# Design review: an antibody Fv against an Alloscardovia omnicolens helix-turn-helix domain-containing protein

Target sequence: MFNEEPHYELTVRRELSEFICTTTALMDSLVQHNQPERSSQNLLHEQRVQQLLNHIHTHFDETITLDSLAALISVSPSEVLRCFKAVIGLSPIRYVKNYRLHSAAHLLSDTDYPIRTVYEMCGFDDSSYFSKSFKEVYGKSPREYRSKQ

Starting Fv: VH: DVQLQESGPSLVKPSQTLSLTCSVTGDSISKKRWSWIRKFPGNRLEYMGFVNRHGVTFYNPSLKSRISITRDTSKNQYYLDLNSVTTEDTATYYCANGYIEYWGQGTLVTVSA VL: DIVLTQSPATLSVTPGNSVSLSCRASQSYGNYLHWYQQKSHESPRLLIKYATYLESGIPSRFSGSGSGTDFTLSINSVETEDFGMYFCQQYGFLFPTFGGGTKLEIK

The site combined a helical stretch around H57, T58 and H59, acidic loop residues D61, E62 and D125, and a hydrophobic patch including F60, L107 and M121. Target residues carry no prefix, while H: and L: mark the binder's heavy and light chains, each numbered sequentially. All structures and binding outcomes were predicted, and none was measured.

## 1. H:R53I

In CDR-H2, H:R53 formed a salt bridge with D125, hydrogen-bonded to the D61 and G123 backbones, and lay against E62, near the like-charged R100. Following the mutation, predicted binding was impaired, so the starting Fv remained the template, the best design so far. Isoleucine kept only the E62 contact, and H:H54 lost its bond to D125, suggesting that this acidic pocket needed a polar partner.

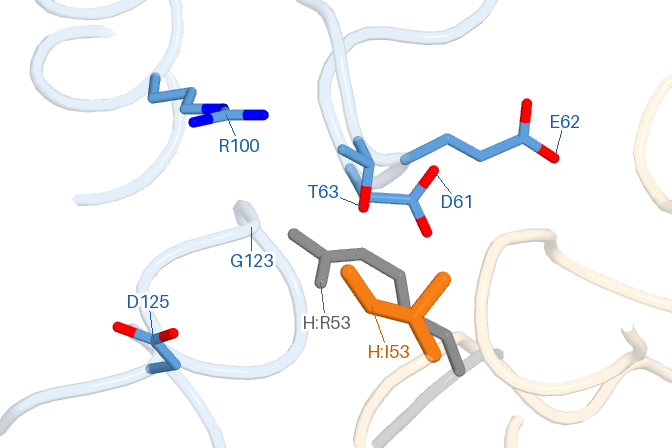
H:R53I is shown near D61, E62, G123 and D125, with the old side chain gray, the new one orange and target residues blue. Only one of the repeated predictions is pictured each time, with dashes for its possible hydrogen bonds; the text follows the consensus of the predictions, so the two can differ.

## 2. H:N52D

H:N52 hydrogen-bonded to the E120 backbone. With aspartate, modelled binding came out far weaker than for the template. The Fv could not be placed reliably. The mutation probably removed a hydrogen-bond donor while bringing negative charge close to D61 and E120.

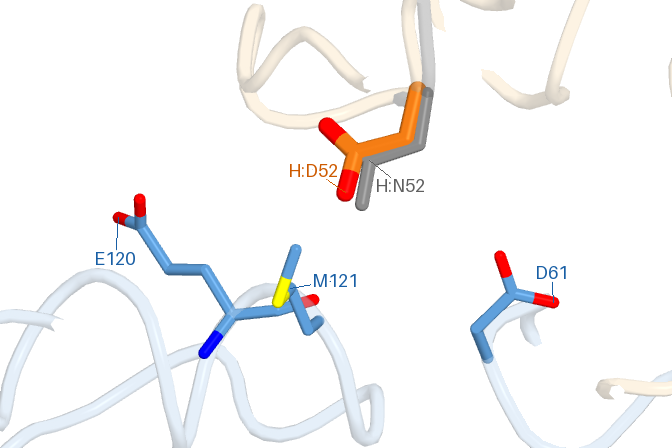
H:N52D is laid onto the template's pose beside D61, E120 and M121.

## 3. L:Y32F

In CDR-L1, L:Y32 rested against H57 and T58 and hydrogen-bonded to H57. The predicted call was flat, and the template stayed. In a shifted pose, phenylalanine touched I20 and H57, while L:Y50 gained a bond to the N54 backbone. The hydroxyl appeared dispensable.

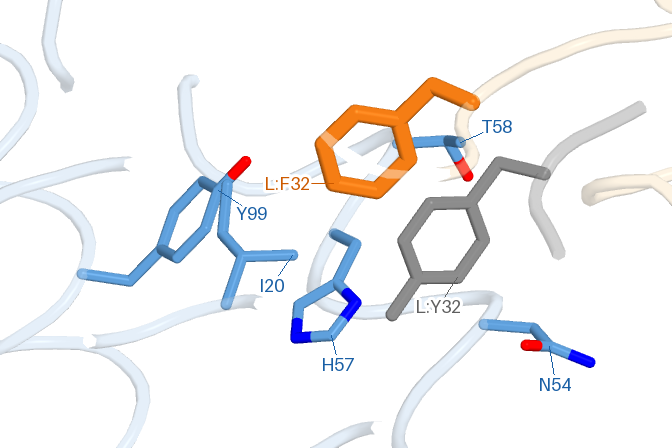
L:Y32F is shown with I20, N54, H57 and T58.

## 4. H:R53H/L:Y29T/L:Y32N

H:R53 paired with D125, L:Y29 grazed R13, R14, S17 and C21, and L:Y32 engaged H57 and T58. The variant was predicted to bind less strongly than the template. The pose moved, histidine only brushed D61 and D125, and neither new light-chain residue held a steady contact. Losing the salt bridge and the ring against H57 could both have mattered, but their effects were not separable.

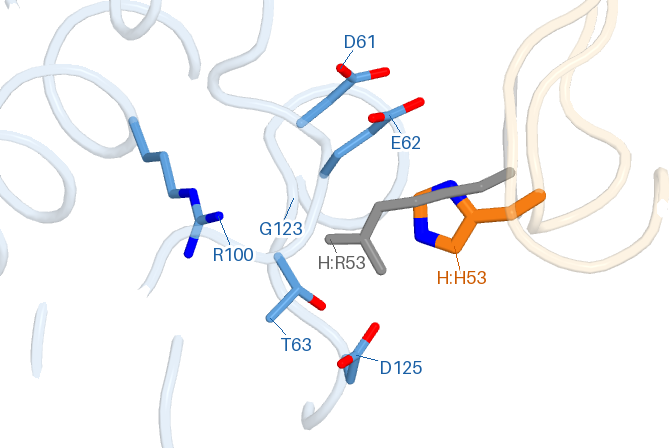
H:R53H is shown among D61, E62, R100 and D125.

## 5. L:S28M

L:S28 in CDR-L1 made only glancing contact with C21. Following the mutation, computed binding was essentially unchanged, and methionine was not kept. It found no lasting partner, probably because it sat outside the interface proper.

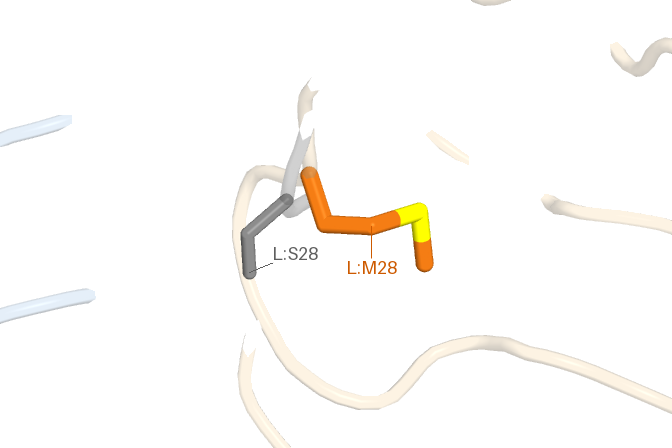
L:S28M is shown with no target residue near enough to draw.

## 6. L:Y91L

L:Y91 in CDR-L3 leaned on T58. With leucine, predicted binding came out stronger, and this design became the template. Leucine still touched T58, while L:F93 lost contact with S103. A smaller side chain may have fitted more easily, but the contacts did not explain the gain.

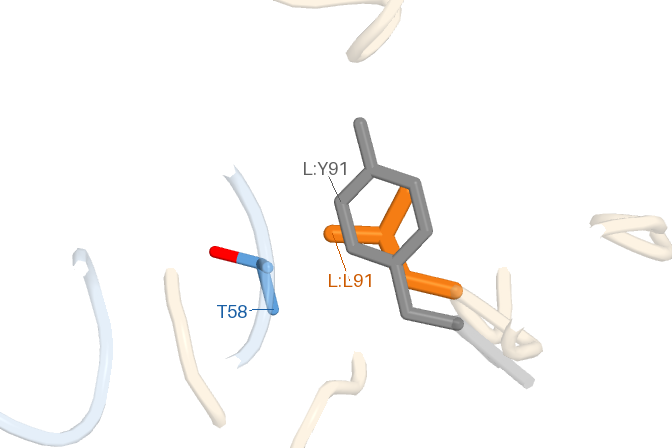
L:Y91L is shown beside T58.

## 7. L:Y32E

L:Y32 now touched I20, N54, H57 and T58, retaining its hydrogen bond to H57. The call for glutamate was that predicted binding went down. It formed a salt bridge with R13 and kept T58 in an altered pose, but left I20, N54 and H57. Since phenylalanine had been tolerated, ring packing seemed more valuable than the new charge pair.

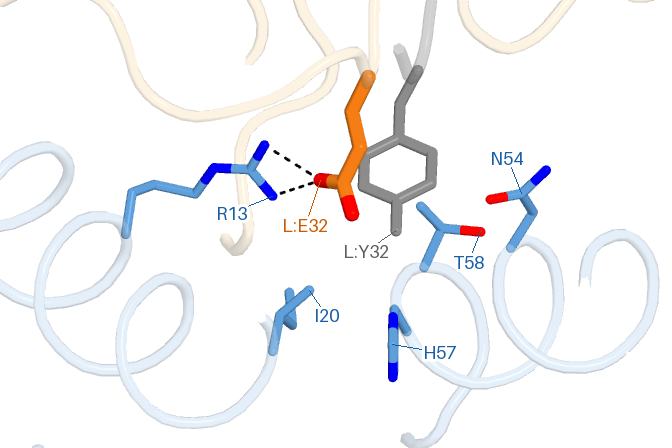
L:Y32E is shown with R13, I20, N54, H57 and T58.

## 8. H:R33E

In CDR-H1, H:R33 formed a salt bridge with D61 and bonded through its backbone to E62. The variant was expected to bind far less strongly than the template. No dependable pose emerged. Reversing the charge likely turned attraction to this acidic loop into repulsion.

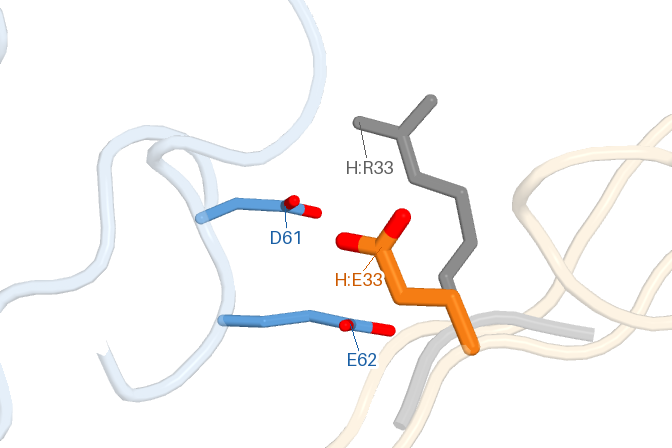
H:R33E is overlaid on the template's pose next to D61 and E62.

## 9. L:Y53F

L:Y53 in CDR-L2 lay against Q51. Following the mutation, the modelled complex showed about the same binding, and the template stood. Phenylalanine preserved that contact and L:F93 regained S103, so the hydroxyl apparently contributed little.

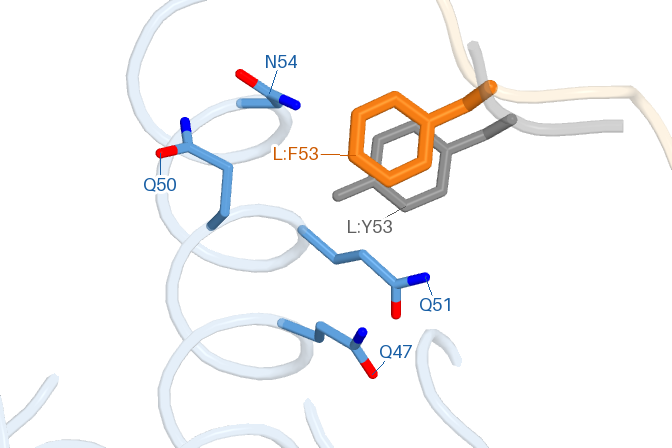
L:Y53F is shown alongside Q47, Q50, Q51 and N54.

## 10. L:L94K

L:L94 in CDR-L3 made hydrophobic contact with M121. With lysine, computed binding came out weaker than for the template. The pose shifted, lysine lay against P6 and H7, and neighboring L:F93 lost L16 and L107. A charge probably suited this nonpolar patch poorly.

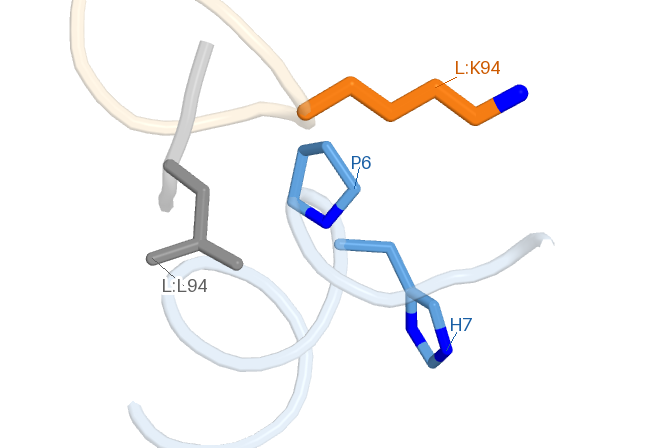
L:L94K is shown near P6 and H7, with the template laid onto the new pose.

## 11. L:L94E

The same leucine against M121 was changed to glutamate. The prediction was that binding went down. Glutamate touched V12 instead, and L:F93 again lost L107. Setbacks with both charges suggested a preference for a hydrophobic side chain.

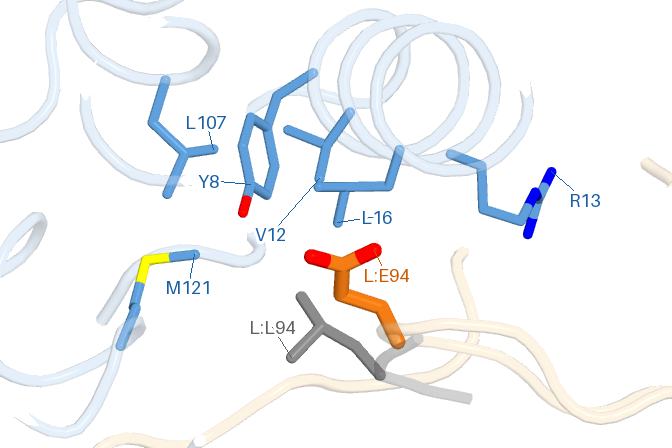
L:L94E is shown with Y8, V12, L107 and M121.

## 12. H:R53I/H:Y99E/L:Y53I

H:R53 paired with D125 and L:Y53 touched Q51, while H:Y99 in CDR-H3 contacted T58, H59 and E62 and hydrogen-bonded to D61. The variant was modelled as binding less strongly than the template. In a changed pose, H:I53 engaged only E62, H:E99 only H59, and L:I53 nothing consistently. H:R53I had already been unfavorable alone, so the cost of the other mutations remained uncertain.

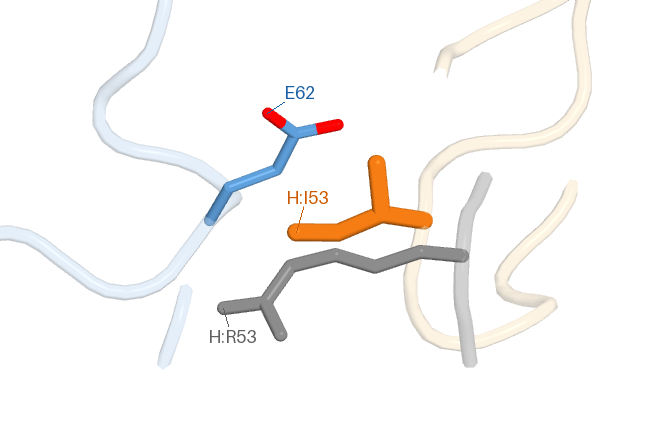
H:R53I is shown beside E62, with the template superimposed on the new pose.

## 13. L:F95L

L:F95 in CDR-L3 had no stable target contact. Following the mutation, predicted binding improved, and leucine joined the template. It only grazed E9, but the L:L94 backbone gained a hydrogen bond to E9, L:I2 reached L10, and L:F93 recovered S103. The benefit was probably indirect, with reduced bulk letting the loop settle against the target.

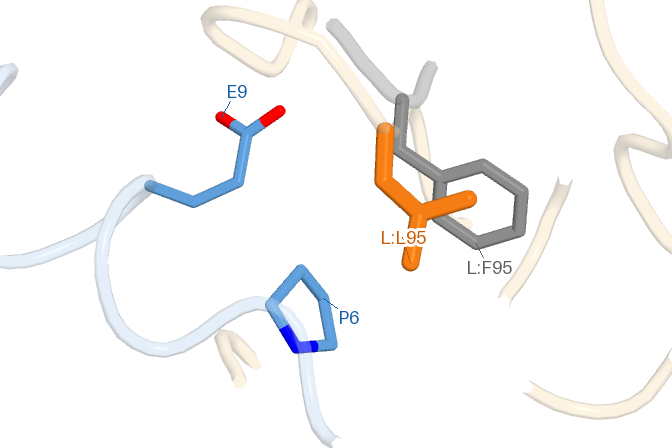
L:F95L is shown near P6 and E9.

## 14. L:Y29K/L:L91Y/L:L95F

This design replaced L:Y29, which brushed S17, and restored the original aromatics at L:L91, against T58, and L:L95, near E9. Predicted binding came out weaker than for the template. L:Y91 kept T58, but L:K29 and L:F95 held no steady contacts. The pose shifted, and the bonds from L:L94 to E9 and H:E101 to H59 disappeared. This agreed with the earlier leucine results, although the lysine's share was unknown.

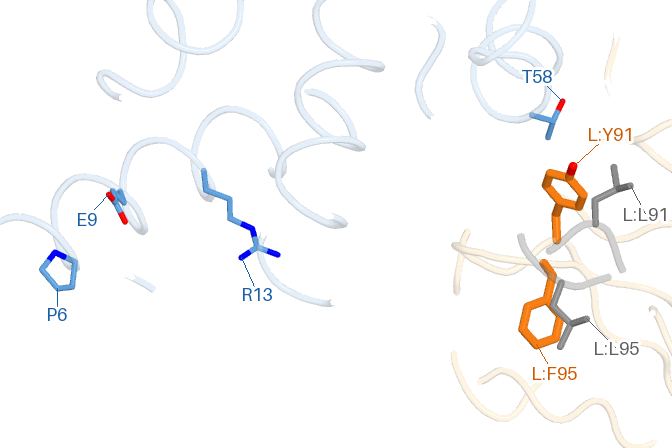
L:L91Y/L:L95F is shown with P6, E9, R13 and T58.

## 15. H:K31I/H:R53K/H:H54N

H:K31 in CDR-H1 skimmed E62, H:R53 bridged to D125, and H:H54 touched E120 and hydrogen-bonded to D125. The computed call was that binding went up, and all three mutations entered the template. H:I31 packed against T63, with a hydrogen bond between their backbones. H:K53 retained the D125 salt bridge and G123 backbone bond while lying along D61, E62 and T63. H:N54 preserved the histidine's contacts, and H:N52 gained a bond to D61. A closer fit to the acidic loops seemed plausible, but no single mutation could be credited.

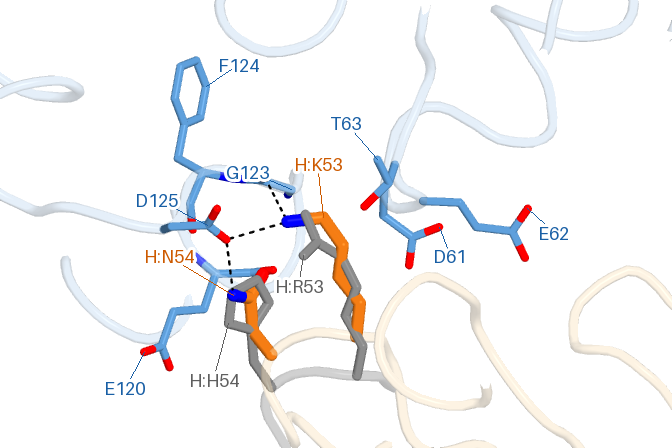
H:R53K/H:H54N is shown among D61, E62, T63, E120, G123 and D125.

## 16. H:F58S

H:F58 in CDR-H2 rested on E4. The variant was predicted to bind about as strongly as the template and was not carried forward. Serine had no persistent partner, suggesting that the E4 contact added little.

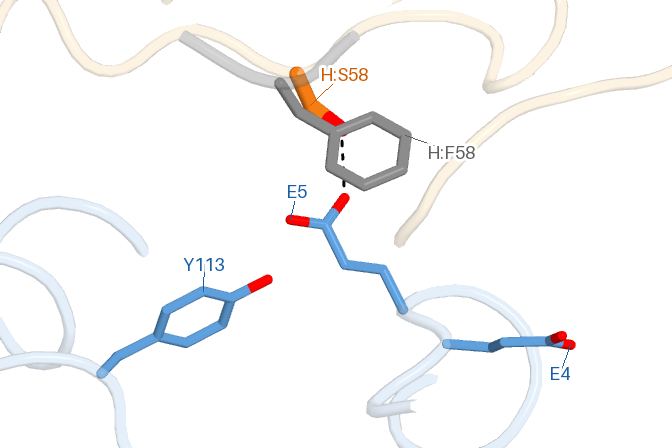
H:F58S is shown with E4, E5 and Y113.

## The best design

Design 15 was best overall, with predicted binding far stronger than at the start and a confidently modelled interface. It carried H:K31I/H:R53K/H:H54N/L:Y91L/L:F95L.

Final Fv: VH: DVQLQESGPSLVKPSQTLSLTCSVTGDSISIKRWSWIRKFPGNRLEYMGFVNKNGVTFYNPSLKSRISITRDTSKNQYYLDLNSVTTEDTATYYCANGYIEYWGQGTLVTVSA VL: DIVLTQSPATLSVTPGNSVSLSCRASQSYGNYLHWYQQKSHESPRLLIKYATYLESGIPSRFSGSGSGTDFTLSINSVETEDFGMYFCQQLGFLLPTFGGGTKLEIK

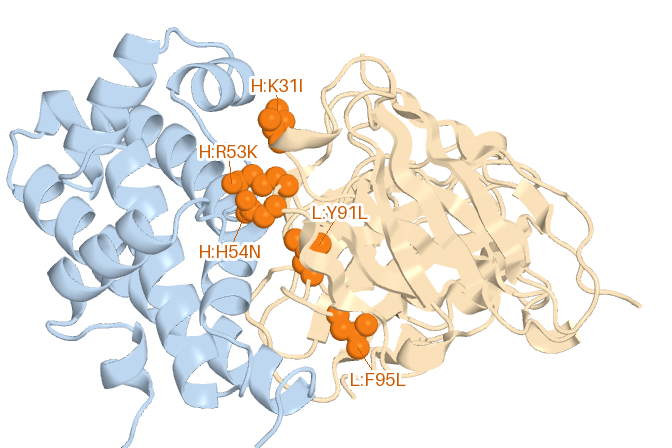
The final complex is shown with the target pale blue, the binder pale orange and side chains that differ from the start as orange spheres.

## What this target wants

At the acidic loops, the predictions favored positive charges and hydrogen-bond donors: H:R33 against D61, arginine or lysine at H:53 reaching D125, and neutral H:N52 at the E120 backbone. Acidic replacements at H:33 and H:52 were the clearest things to avoid, and isoleucine at H:53 was also unfavorable. H:I31, H:K53 and H:N54 were supported as a set.

Around H57 and T58, the predictions favored an aromatic ring at L:32 and leucine over tyrosine at L:91. H:Y99 and L:Y50 also engaged this helix, though neither was varied alone. Further along CDR-L3, leucine was preferred to either charge at L:94 and to phenylalanine at L:95. The substitutions tried singly at L:28, L:53 and H:58 made little predicted difference.